Mutational series of a nanobody against a bacterial hemerythrin-like domain-containing protein

Target sequence (possibly one domain of the protein): MPLIEWDENFSVNIDRIDREHRKLIGLINQLHEAMLEQKAQKAMTAIVTEMVDYAQTHFATEELYMEEFRYPDLDLHRVEHQKFIEKTDELRKRVSQGEFVLSLEVMRFLRDWLKGHILGTDKKYAPFLNENGIT

Starting nanobody (VHH) sequence: EVQLVESGGGLVQAGGSLRLSCAASGFTFSDSDLDWYRQAPGKQRVVVASINSDGRAVYSNSVKGRFTISRDNAKNTVYLQMNSLKPEDTAVYYCAAVDMSDDDFAPSYWGQGTQVTVSS

The two are predicted to dock like this:
């Protein structure tokens, strides 16, 4: 069973964002599976790197939409994005250096952060962006 | 094989204009969102413009009113018209595509980038 299973409650009614969320969920699930299978350090580093890079790209898309239409809480939203990027980039560096840092606790943090961010913080921009024609 | 190839970069004086092109192949261009990113030296890559499959464009505040993204689906090409260029626009510009035709995950594809240098 995947660590995070997509369902319709995750939707923010913006097709591109929903697809990007599904991709990011998929990368977190892939990392979890690789940890459970005890994959080699090189494989783990590759997955973490892809996850961090994709998260940066995805957050850039969200911030572009929010910036264009002057979403009032954009700055607070950016702070959440920056904190996640800082945490996951630190994880990527430590994994790439051979440190044994991936654990069930780390994976629960990634799961809980992403679910909380999508279901809480991202959901807040959905009606605003939809009213501005972003669907 | 997916390919995105940028062209049109170069050296230009402040206040000048450049038009970037990105020729695409290997995916369903007409069903994709197209983006222009830029990366200044020592900075993270940031998106400056996006255009969806219906032709709706979105711009960052740093380029809105100066840059125009457009697409030609018949030529599988996305463009970035850059006017009133400033030294802070100096960066490597990348085109990117998010393939929306896939029902699973929306994969992203990236070009190799083209250098734009704006002298004062």
């Amino acid at each position: 069973m995947p660590l995070i299973e997509w369902d319709e409650n995750f939707s923010v009614n913006i097709d591109r964002i929903d697809r990007e969320h599904r991709k990011l969920i998929g990368l977190i699930n892939q990392l979890h599976e690789a940890m459970l299978e005890q994959k080699a350090q090189k494989a783990m580093t590759a997955i973490v790197t892809e996850m961090v890079d994709y998260a940066q790209t995805h957050f850039a898309t969200e911030e572009l939409y929010m910036e264009e239409f002057r979403y009032p809480d954009l700055d607070l939203h950016r702070v959440e994005h920056q904190k996640f990027i800082e945490k996951t980039d630190e994880l990527r560096k430590r994994v790439s250096q051979g440190e044994f840092v991936l654990s069930l606790e780390v994976m629960r943090f990634l799961r809980d952060w992403l679910k909380g961010h999508i279901l809480g913080t991202d959901k807040k921009y959905a009606p605003f962006l939809n009213e501005n024609g972003i669907t | 094989e997916v390919q995105l190839v940028e062209s049109g970069g170069g050296l230009v004086q402040a206040g000048g204009s450049l038009r970037l092109s990105c020729a695409a192949s290997g995916f369903t261009f007409s069903d994709s969102d197209l983006d222009w990113y830029r990366q200044a030296p020592g900075k993270q890559r940031v998106v400056v413009a996006s255009i969806n499959s219906d032709g709706r464009a979105v711009y960052s505040n740093s380029v809105k009113g100066r840059f125009t993204i457009s697409r030609d689906n018949a030529k599988n090409t996305v463009y970035l018209q850059m006017n009133s260029l400033k030294p802070e626009d100096t960066a490597v510009y990348y085109c990117a595509a998010v393939d929306m035709s896939d029902d699973d995950f929306a994969p992203s594809y990236w070009g190799q980038g083209t250098q734009v240098t704006v002298s004062s």

The site on the hemerythrin-like target was mostly helical. Target Arg16, Arg19 and Lys23 formed a basic patch facing the binder's CDR1 and CDR3 loops. Target Ala60, Leu64 and Tyr65, with the acidic Glu67 and Glu68, met CDR2 and the framework. Numbering is sequential along each chain and follows no antibody scheme.

All structures and outcomes were computed predictions, and none was measured in a laboratory. Each variant was built on the baseline, the best design so far, and its mutations were kept only where stated.

Tyr59His altered a CDR2 residue whose backbone hydrogen-bonded to target Glu68. The variant was predicted to bind far less tightly than the baseline. No reliable complex emerged, and the original contact does not explain why, since histidine has the same backbone.

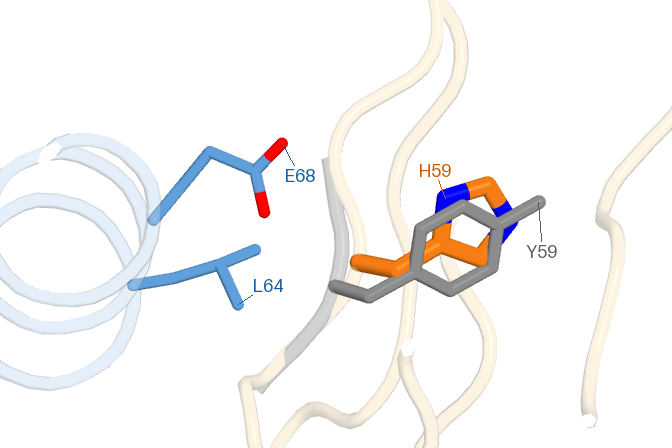
Tyr59His beside target Leu64 and Glu68, with the old side chain gray, the new one orange and target residues blue. Each close-up shows one of several predicted models, with close polar atoms joined by dashes; the text follows the consensus of the predictions, so the two can differ.

Arg56Glu+Ser108Glu changed a CDR2 arginine that hydrogen-bonded to the backbone of target Asn132 and Gly133, and a CDR3 serine that grazed target Tyr54. With both installed, the nanobody was modelled as a far inferior binder. Its placement was uncertain. Glutamate cannot replace arginine as a hydrogen-bond donor, although either mutation could have been responsible.

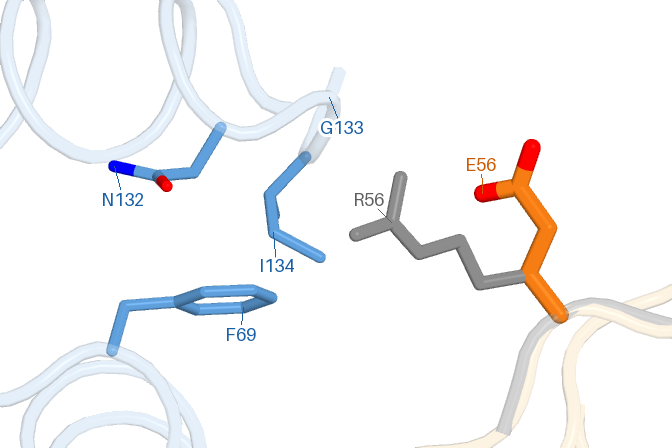
Arg56Glu laid onto the baseline pose, near target Phe69, Asn132, Gly133 and Ile134.

Asp33Pro replaced a CDR1 aspartate that lay against target Arg16 and formed a salt bridge with it. Given this mutation, the nanobody was expected to bind far worse. It found no well-defined position on the target, plausibly because proline removed the charge pairing and constrained the loop backbone.

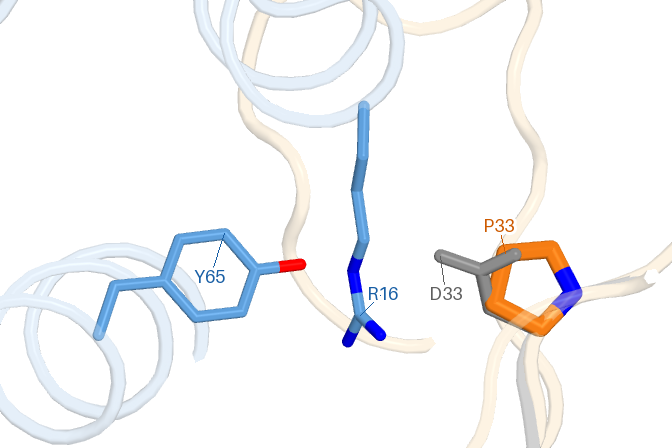
Asp33Pro laid onto the baseline pose, near target Arg16 and Tyr65.

Phe105Val+Ala106Val changed CDR3, where the phenylalanine rested on target Arg22 and Lys23 and the alanine on target Arg19. The computed association was disfavored relative to the baseline. Binder Val106 still met target Arg19, but binder Val105 made no lasting contact. Lost aromatic packing or added bulk at position 106 may have contributed.

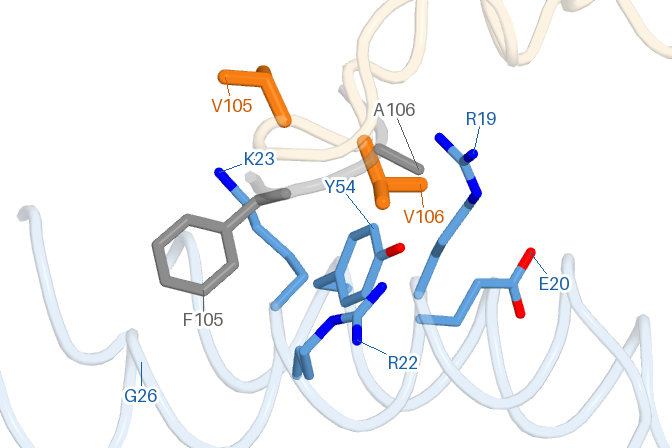
Phe105Val+Ala106Val with target Arg19, Arg22, Lys23 and Tyr54.

Ser108Tyr enlarged the CDR3 serine that only brushed target Tyr54. It made predicted binding much stronger, and the variant became the baseline. The tyrosine packed against target Glu20, Tyr54 and Thr57 and hydrogen-bonded to target Arg16, Glu20 and Thr61. Its ring probably filled space between the helices that serine could not reach.

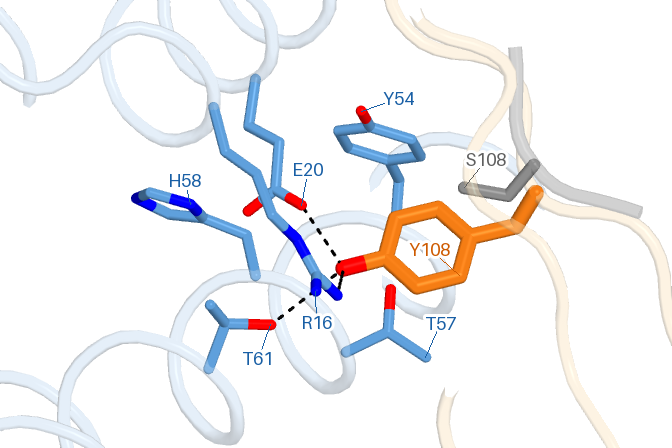
Ser108Tyr with target Arg16, Glu20, Tyr54, Thr57 and Thr61.

Asp103Glu lengthened a CDR3 residue in marginal contact with target Arg19 and Arg22. The variant was predicted to bind about as well as the baseline and was not kept. The glutamate only skimmed target Arg19, suggesting that this loosely engaged position accepted either acid.

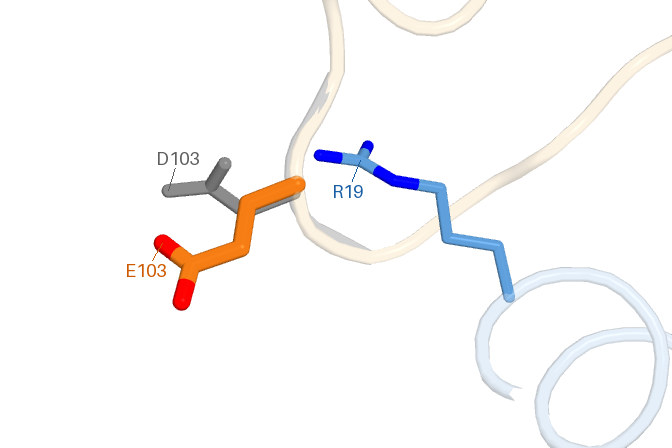
Asp103Glu with target Arg19.

Asp33Thr+Val58Leu changed the aspartate paired with target Arg16 and a CDR2 valine seated on target Leu64, Tyr65 and Glu68. With these installed, the nanobody was expected to prove far inferior. Binder Thr33 touched target Arg16 without a salt bridge, and binder Leu58 additionally reached target Phe69. Binder Asn61, Lys64 and Val98 lost contacts with target Glu67, Glu68 and Arg16, respectively. The missing charge, a shift forced by the longer leucine, or both could account for this.

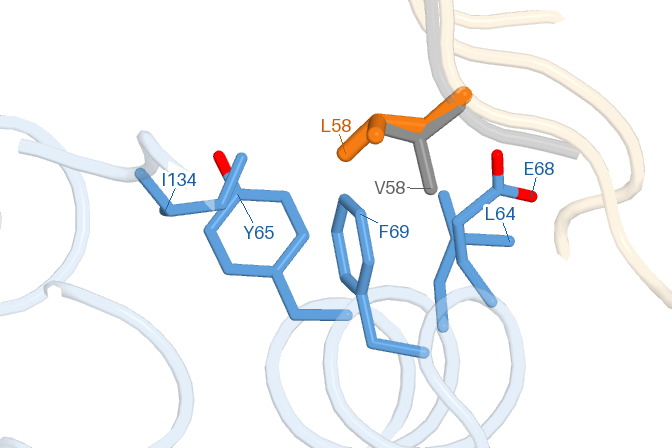
Val58Leu with target Leu64, Tyr65, Glu68 and Phe69.

Val98Ile+Tyr108Phe enlarged a CDR3 valine lying against target Arg16 and removed the hydroxyl from the tyrosine bonded to target Arg16, Glu20 and Thr61. Given this pair, the nanobody was predicted to bind about the same, and the baseline stood. The isoleucine kept the valine's contact, while the phenylalanine kept the ring packing without the hydrogen bonds. Unless the mutations offset each other, the ring mattered more than its hydroxyl.

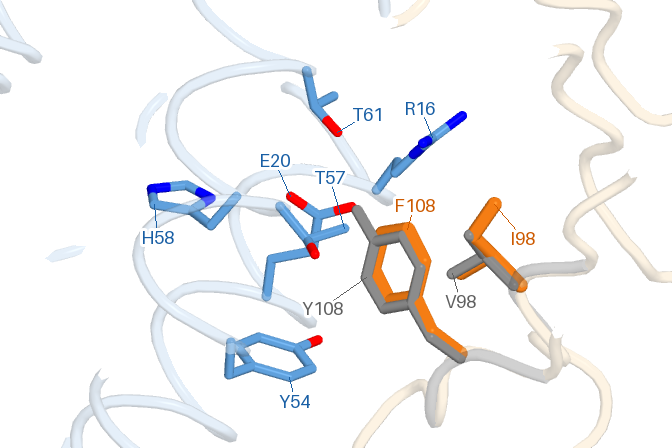
Val98Ile+Tyr108Phe with target Arg16, Glu20, Tyr54 and Thr57.

Val98Tyr+Tyr108Arg changed the same residues, both in contact with target Arg16. The modelled association was strongly disfavored, and no dependable binding geometry was found. A bulky ring at position 98 may have crowded the target arginine, and a positive charge at 108 may have repelled it.

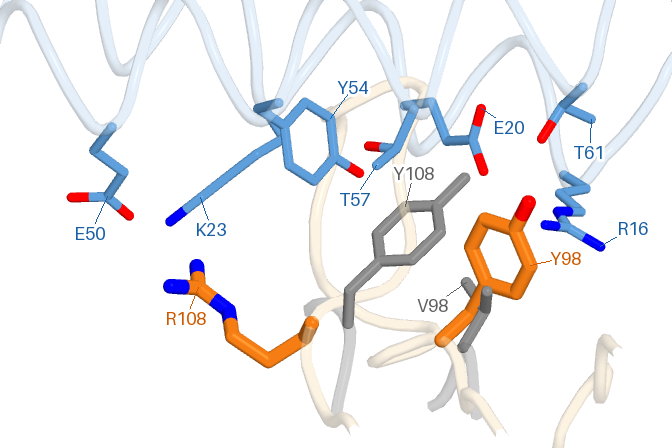
Val98Tyr+Tyr108Arg laid onto the baseline pose, near target Arg16, Glu20, Tyr54 and Thr57.

Val58Leu+Ala106Leu enlarged the valine on target Leu64, Tyr65 and Glu68, and the alanine that touched target Arg19 and hydrogen-bonded through its backbone to target Tyr54. The pair made computed binding much weaker. The leucines added contacts with target Phe69 and Arg16, respectively, but binder Lys64 again lost its packing against target Glu68. Both variants containing Leu58 shared that loss, hinting that the larger residue disturbed the neighboring framework contact.

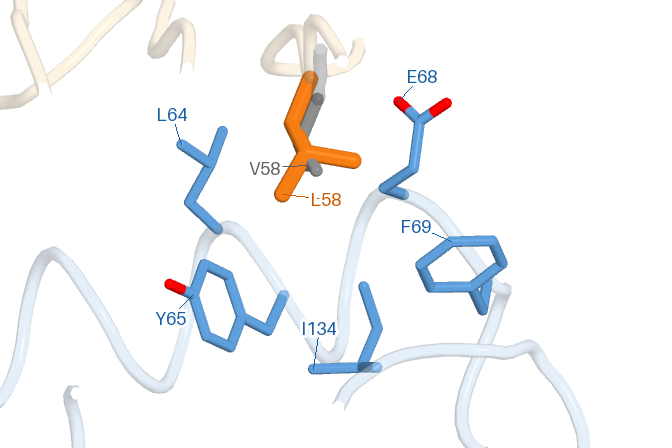
Val58Leu among target Leu64, Tyr65, Glu68, Phe69 and Ile134.

Met100Asp+Tyr108Glu replaced a CDR3 methionine spanning target Asp15, Arg16 and Arg19, and the tyrosine lying on target Glu20, Tyr54 and Thr57. The variant was expected to bind far less tightly and could not be placed with confidence. Despite the nearby arginines, these acids probably sacrificed nonpolar packing and brought like charges toward target Asp15 and Glu20.

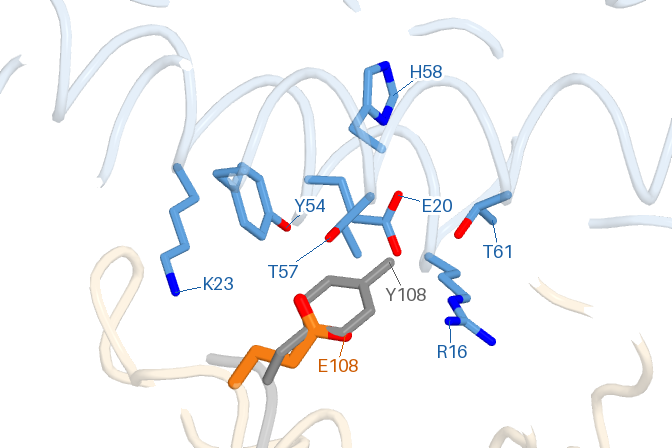
Tyr108Glu with target Arg16, Glu20, Tyr54 and Thr57.

Asp54Arg+Asp104Glu changed a CDR2 aspartate with no persistent target contact and a CDR3 aspartate that grazed target Arg19 and Arg22. With both installed, the nanobody was predicted to be a superior binder and became the baseline. Binder Arg54 hydrogen-bonded to target Thr135, including its backbone, whereas binder Glu104 only brushed target Arg22. Binder Tyr108 lost its contacts with target Glu20 and Tyr54. The long arginine's reach to the end of the target chain offered a possible explanation, but neither mutation was tested alone.

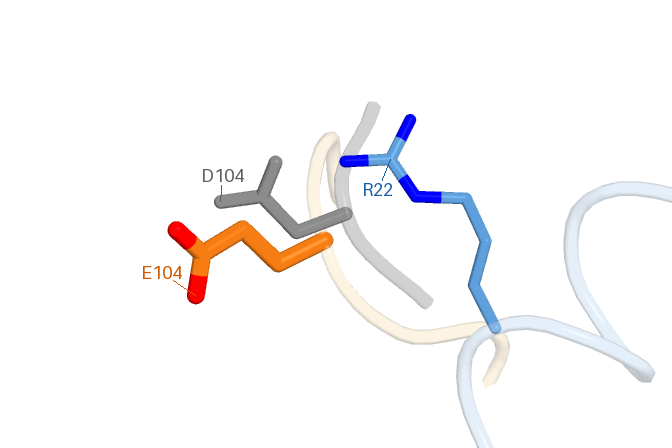
Asp104Glu with target Arg22.

Ala106Ile+Tyr108Arg replaced the alanine whose backbone bonded to target Tyr54 and the tyrosine now contacting target Arg16 and Thr57. Given these mutations, the nanobody was expected to bind far worse. The isoleucine met target Arg19 but lacked the backbone bond. The new arginine formed a salt bridge with target Glu20 and a hydrogen bond with target Thr57, yet sat close to the positive target Arg16. Binder Tyr37 and Asp102 also lost contacts. Repulsion or loop crowding may have outweighed the gains.

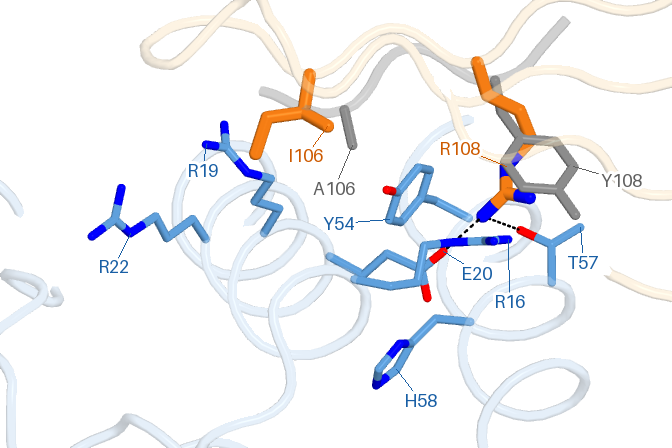
Ala106Ile+Tyr108Arg with target Arg16, Arg19, Glu20, Tyr54 and Thr57.

Asp35Ile+Asp102Glu changed a CDR1 salt-bridge partner of target Arg16 and a CDR3 residue whose backbone bonded to target Arg19. The predicted association was strongly disfavored. The isoleucine merely packed against target Arg16, and the glutamate scarcely reached target Arg19. Binder Tyr108 regained contacts, while binder Tyr37, Arg54 and Val98 lost some. Depriving the target arginine of a countercharge was a plausible cause, though not isolated.

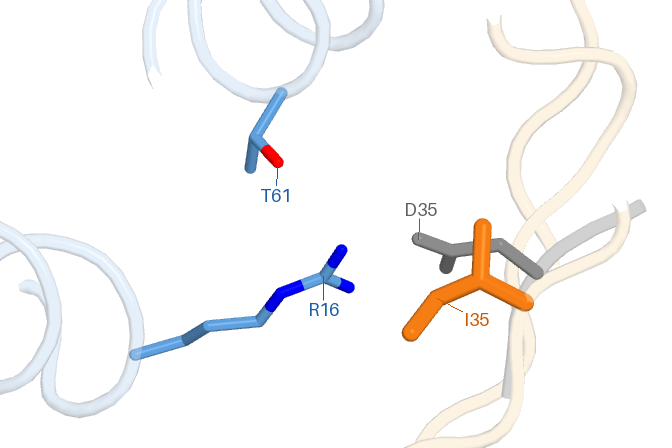
Asp35Ile with target Arg16 and Thr61.

Val98Ala+Phe105Val shortened CDR3 residues resting on target Arg16 and Lys23, respectively. The pair made modelled binding stronger and was carried into the baseline. The alanine still touched target Arg16, and the new valine's backbone hydrogen-bonded to target Lys23. Binder Arg54 and Asp103 gained salt bridges to target Asp15 and Arg19, respectively, and binder Ala106 met target Lys23, although binder Ala106 and Tyr108 lost hydrogen bonds. Smaller side chains may have let the loop settle differently. Phe105Val had fared worse alongside Ala106Val, so its partner mutation or the intervening changes apparently mattered.

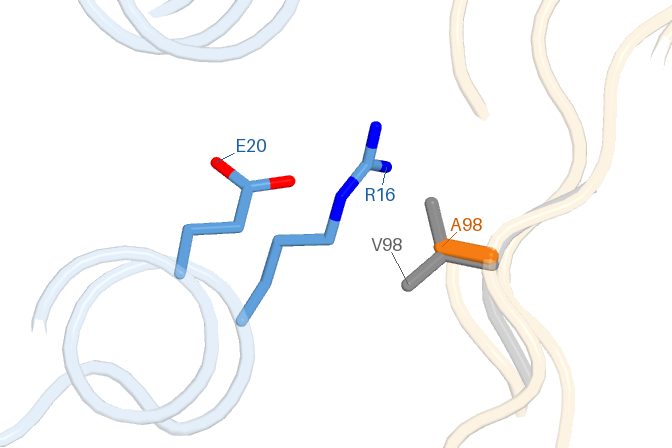
Val98Ala with target Arg16 and Glu20.

Asp35Ser+Tyr59Gln replaced an aspartate paired with target Arg16 and the tyrosine whose backbone bonded to target Glu68. The variant was predicted to bind far less tightly. Both new residues made only glancing contact, and binder Tyr37, Arg54 and Asn61 lost interactions, although binder Val105 gained some. Together with the earlier variants at these positions, this suggested a need for the acid, the tyrosine or both.

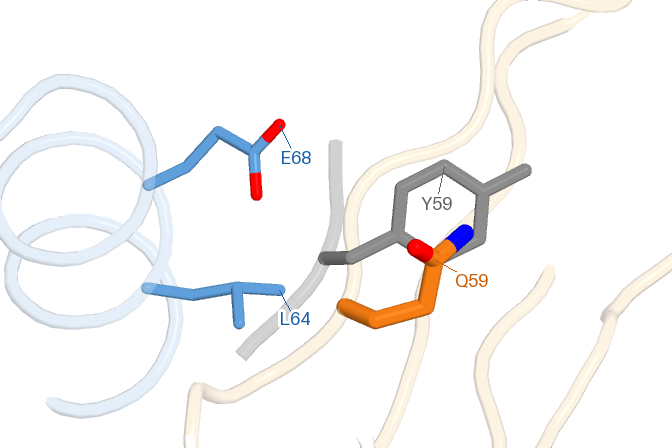
Tyr59Gln with target Leu64 and Glu68.

Ala106Val+Tyr108Trp enlarged the alanine on target Arg19 and Lys23 and the tyrosine on target Thr57. With these installed, the nanobody was modelled as a far inferior binder. The valine traded target Lys23 for a backbone bond to target Tyr54, and the tryptophan contacted target Arg16, Tyr54 and Thr57. However, binder Arg54 lost its salt bridge and a bond to target Thr135, and binder Ala98 left target Arg16. The added bulk may have bought local contact at the expense of the wider fit.

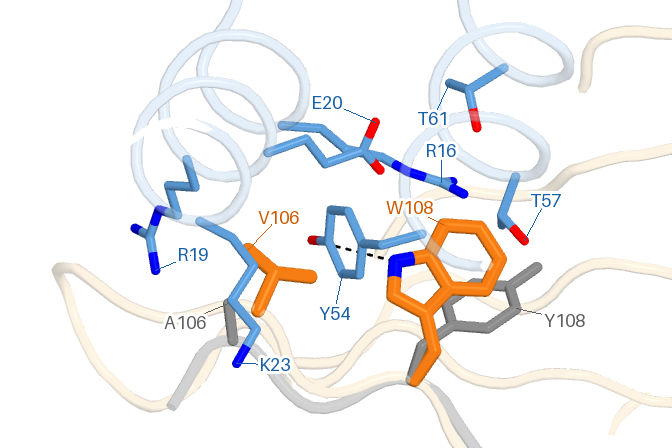
Ala106Val+Tyr108Trp with target Arg16, Arg19, Lys23, Tyr54 and Thr57.

The best design overall carried Asp54Arg+Val98Ala+Asp104Glu+Phe105Val+Ser108Tyr. It was predicted to bind far better than the starting nanobody, with a confidently modelled interface.

Final sequence: EVQLVESGGGLVQAGGSLRLSCAASGFTFSDSDLDWYRQAPGKQRVVVASINSRGRAVYSNSVKGRFTISRDNAKNTVYLQMNSLKPEDTAVYYCAAADMSDDEVAPYYWGQGTQVTVSS

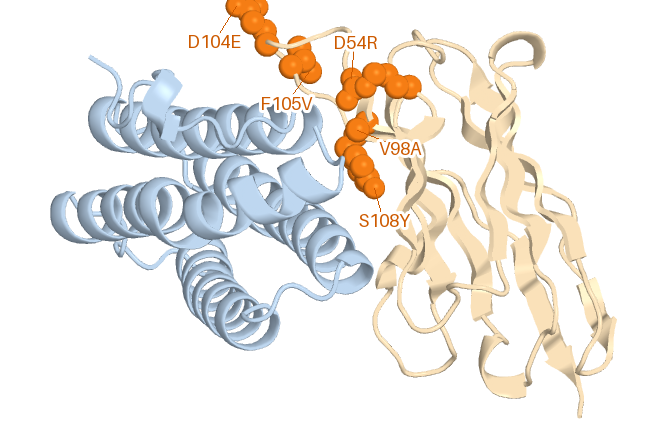
The final complex, with the target pale blue, the binder pale orange and side chains that differ from the start as orange spheres.

The predictions favored a binder that met target Arg16 with aspartates at positions 33 and 35, laid Met100 across the basic patch, and engaged target Arg19 through Asp103 and the CDR3 backbone. The clearest single gain was tyrosine at binder position 108, against target Thr57, where phenylalanine also appeared acceptable. Binder Tyr37, Val47 and Val58 covered the nonpolar surface around target Ala60 and Leu64, while binder Tyr59, Asn61 and Lys64 held target Glu67 and Glu68. Arginine at binder position 54 and small residues at 98 and 105 were favored, though only as parts of paired changes.

The predictions disfavored replacing binder Tyr59 or either CDR1 acid facing target Arg16. On the evidence of paired mutations, they also argued against a charged residue or tryptophan at binder position 108, acids at 56 or 100, leucine at 58, tyrosine at 98, and branched side chains in place of Ala106. Extra bulk was generally disfavored when it came at the cost of existing contacts.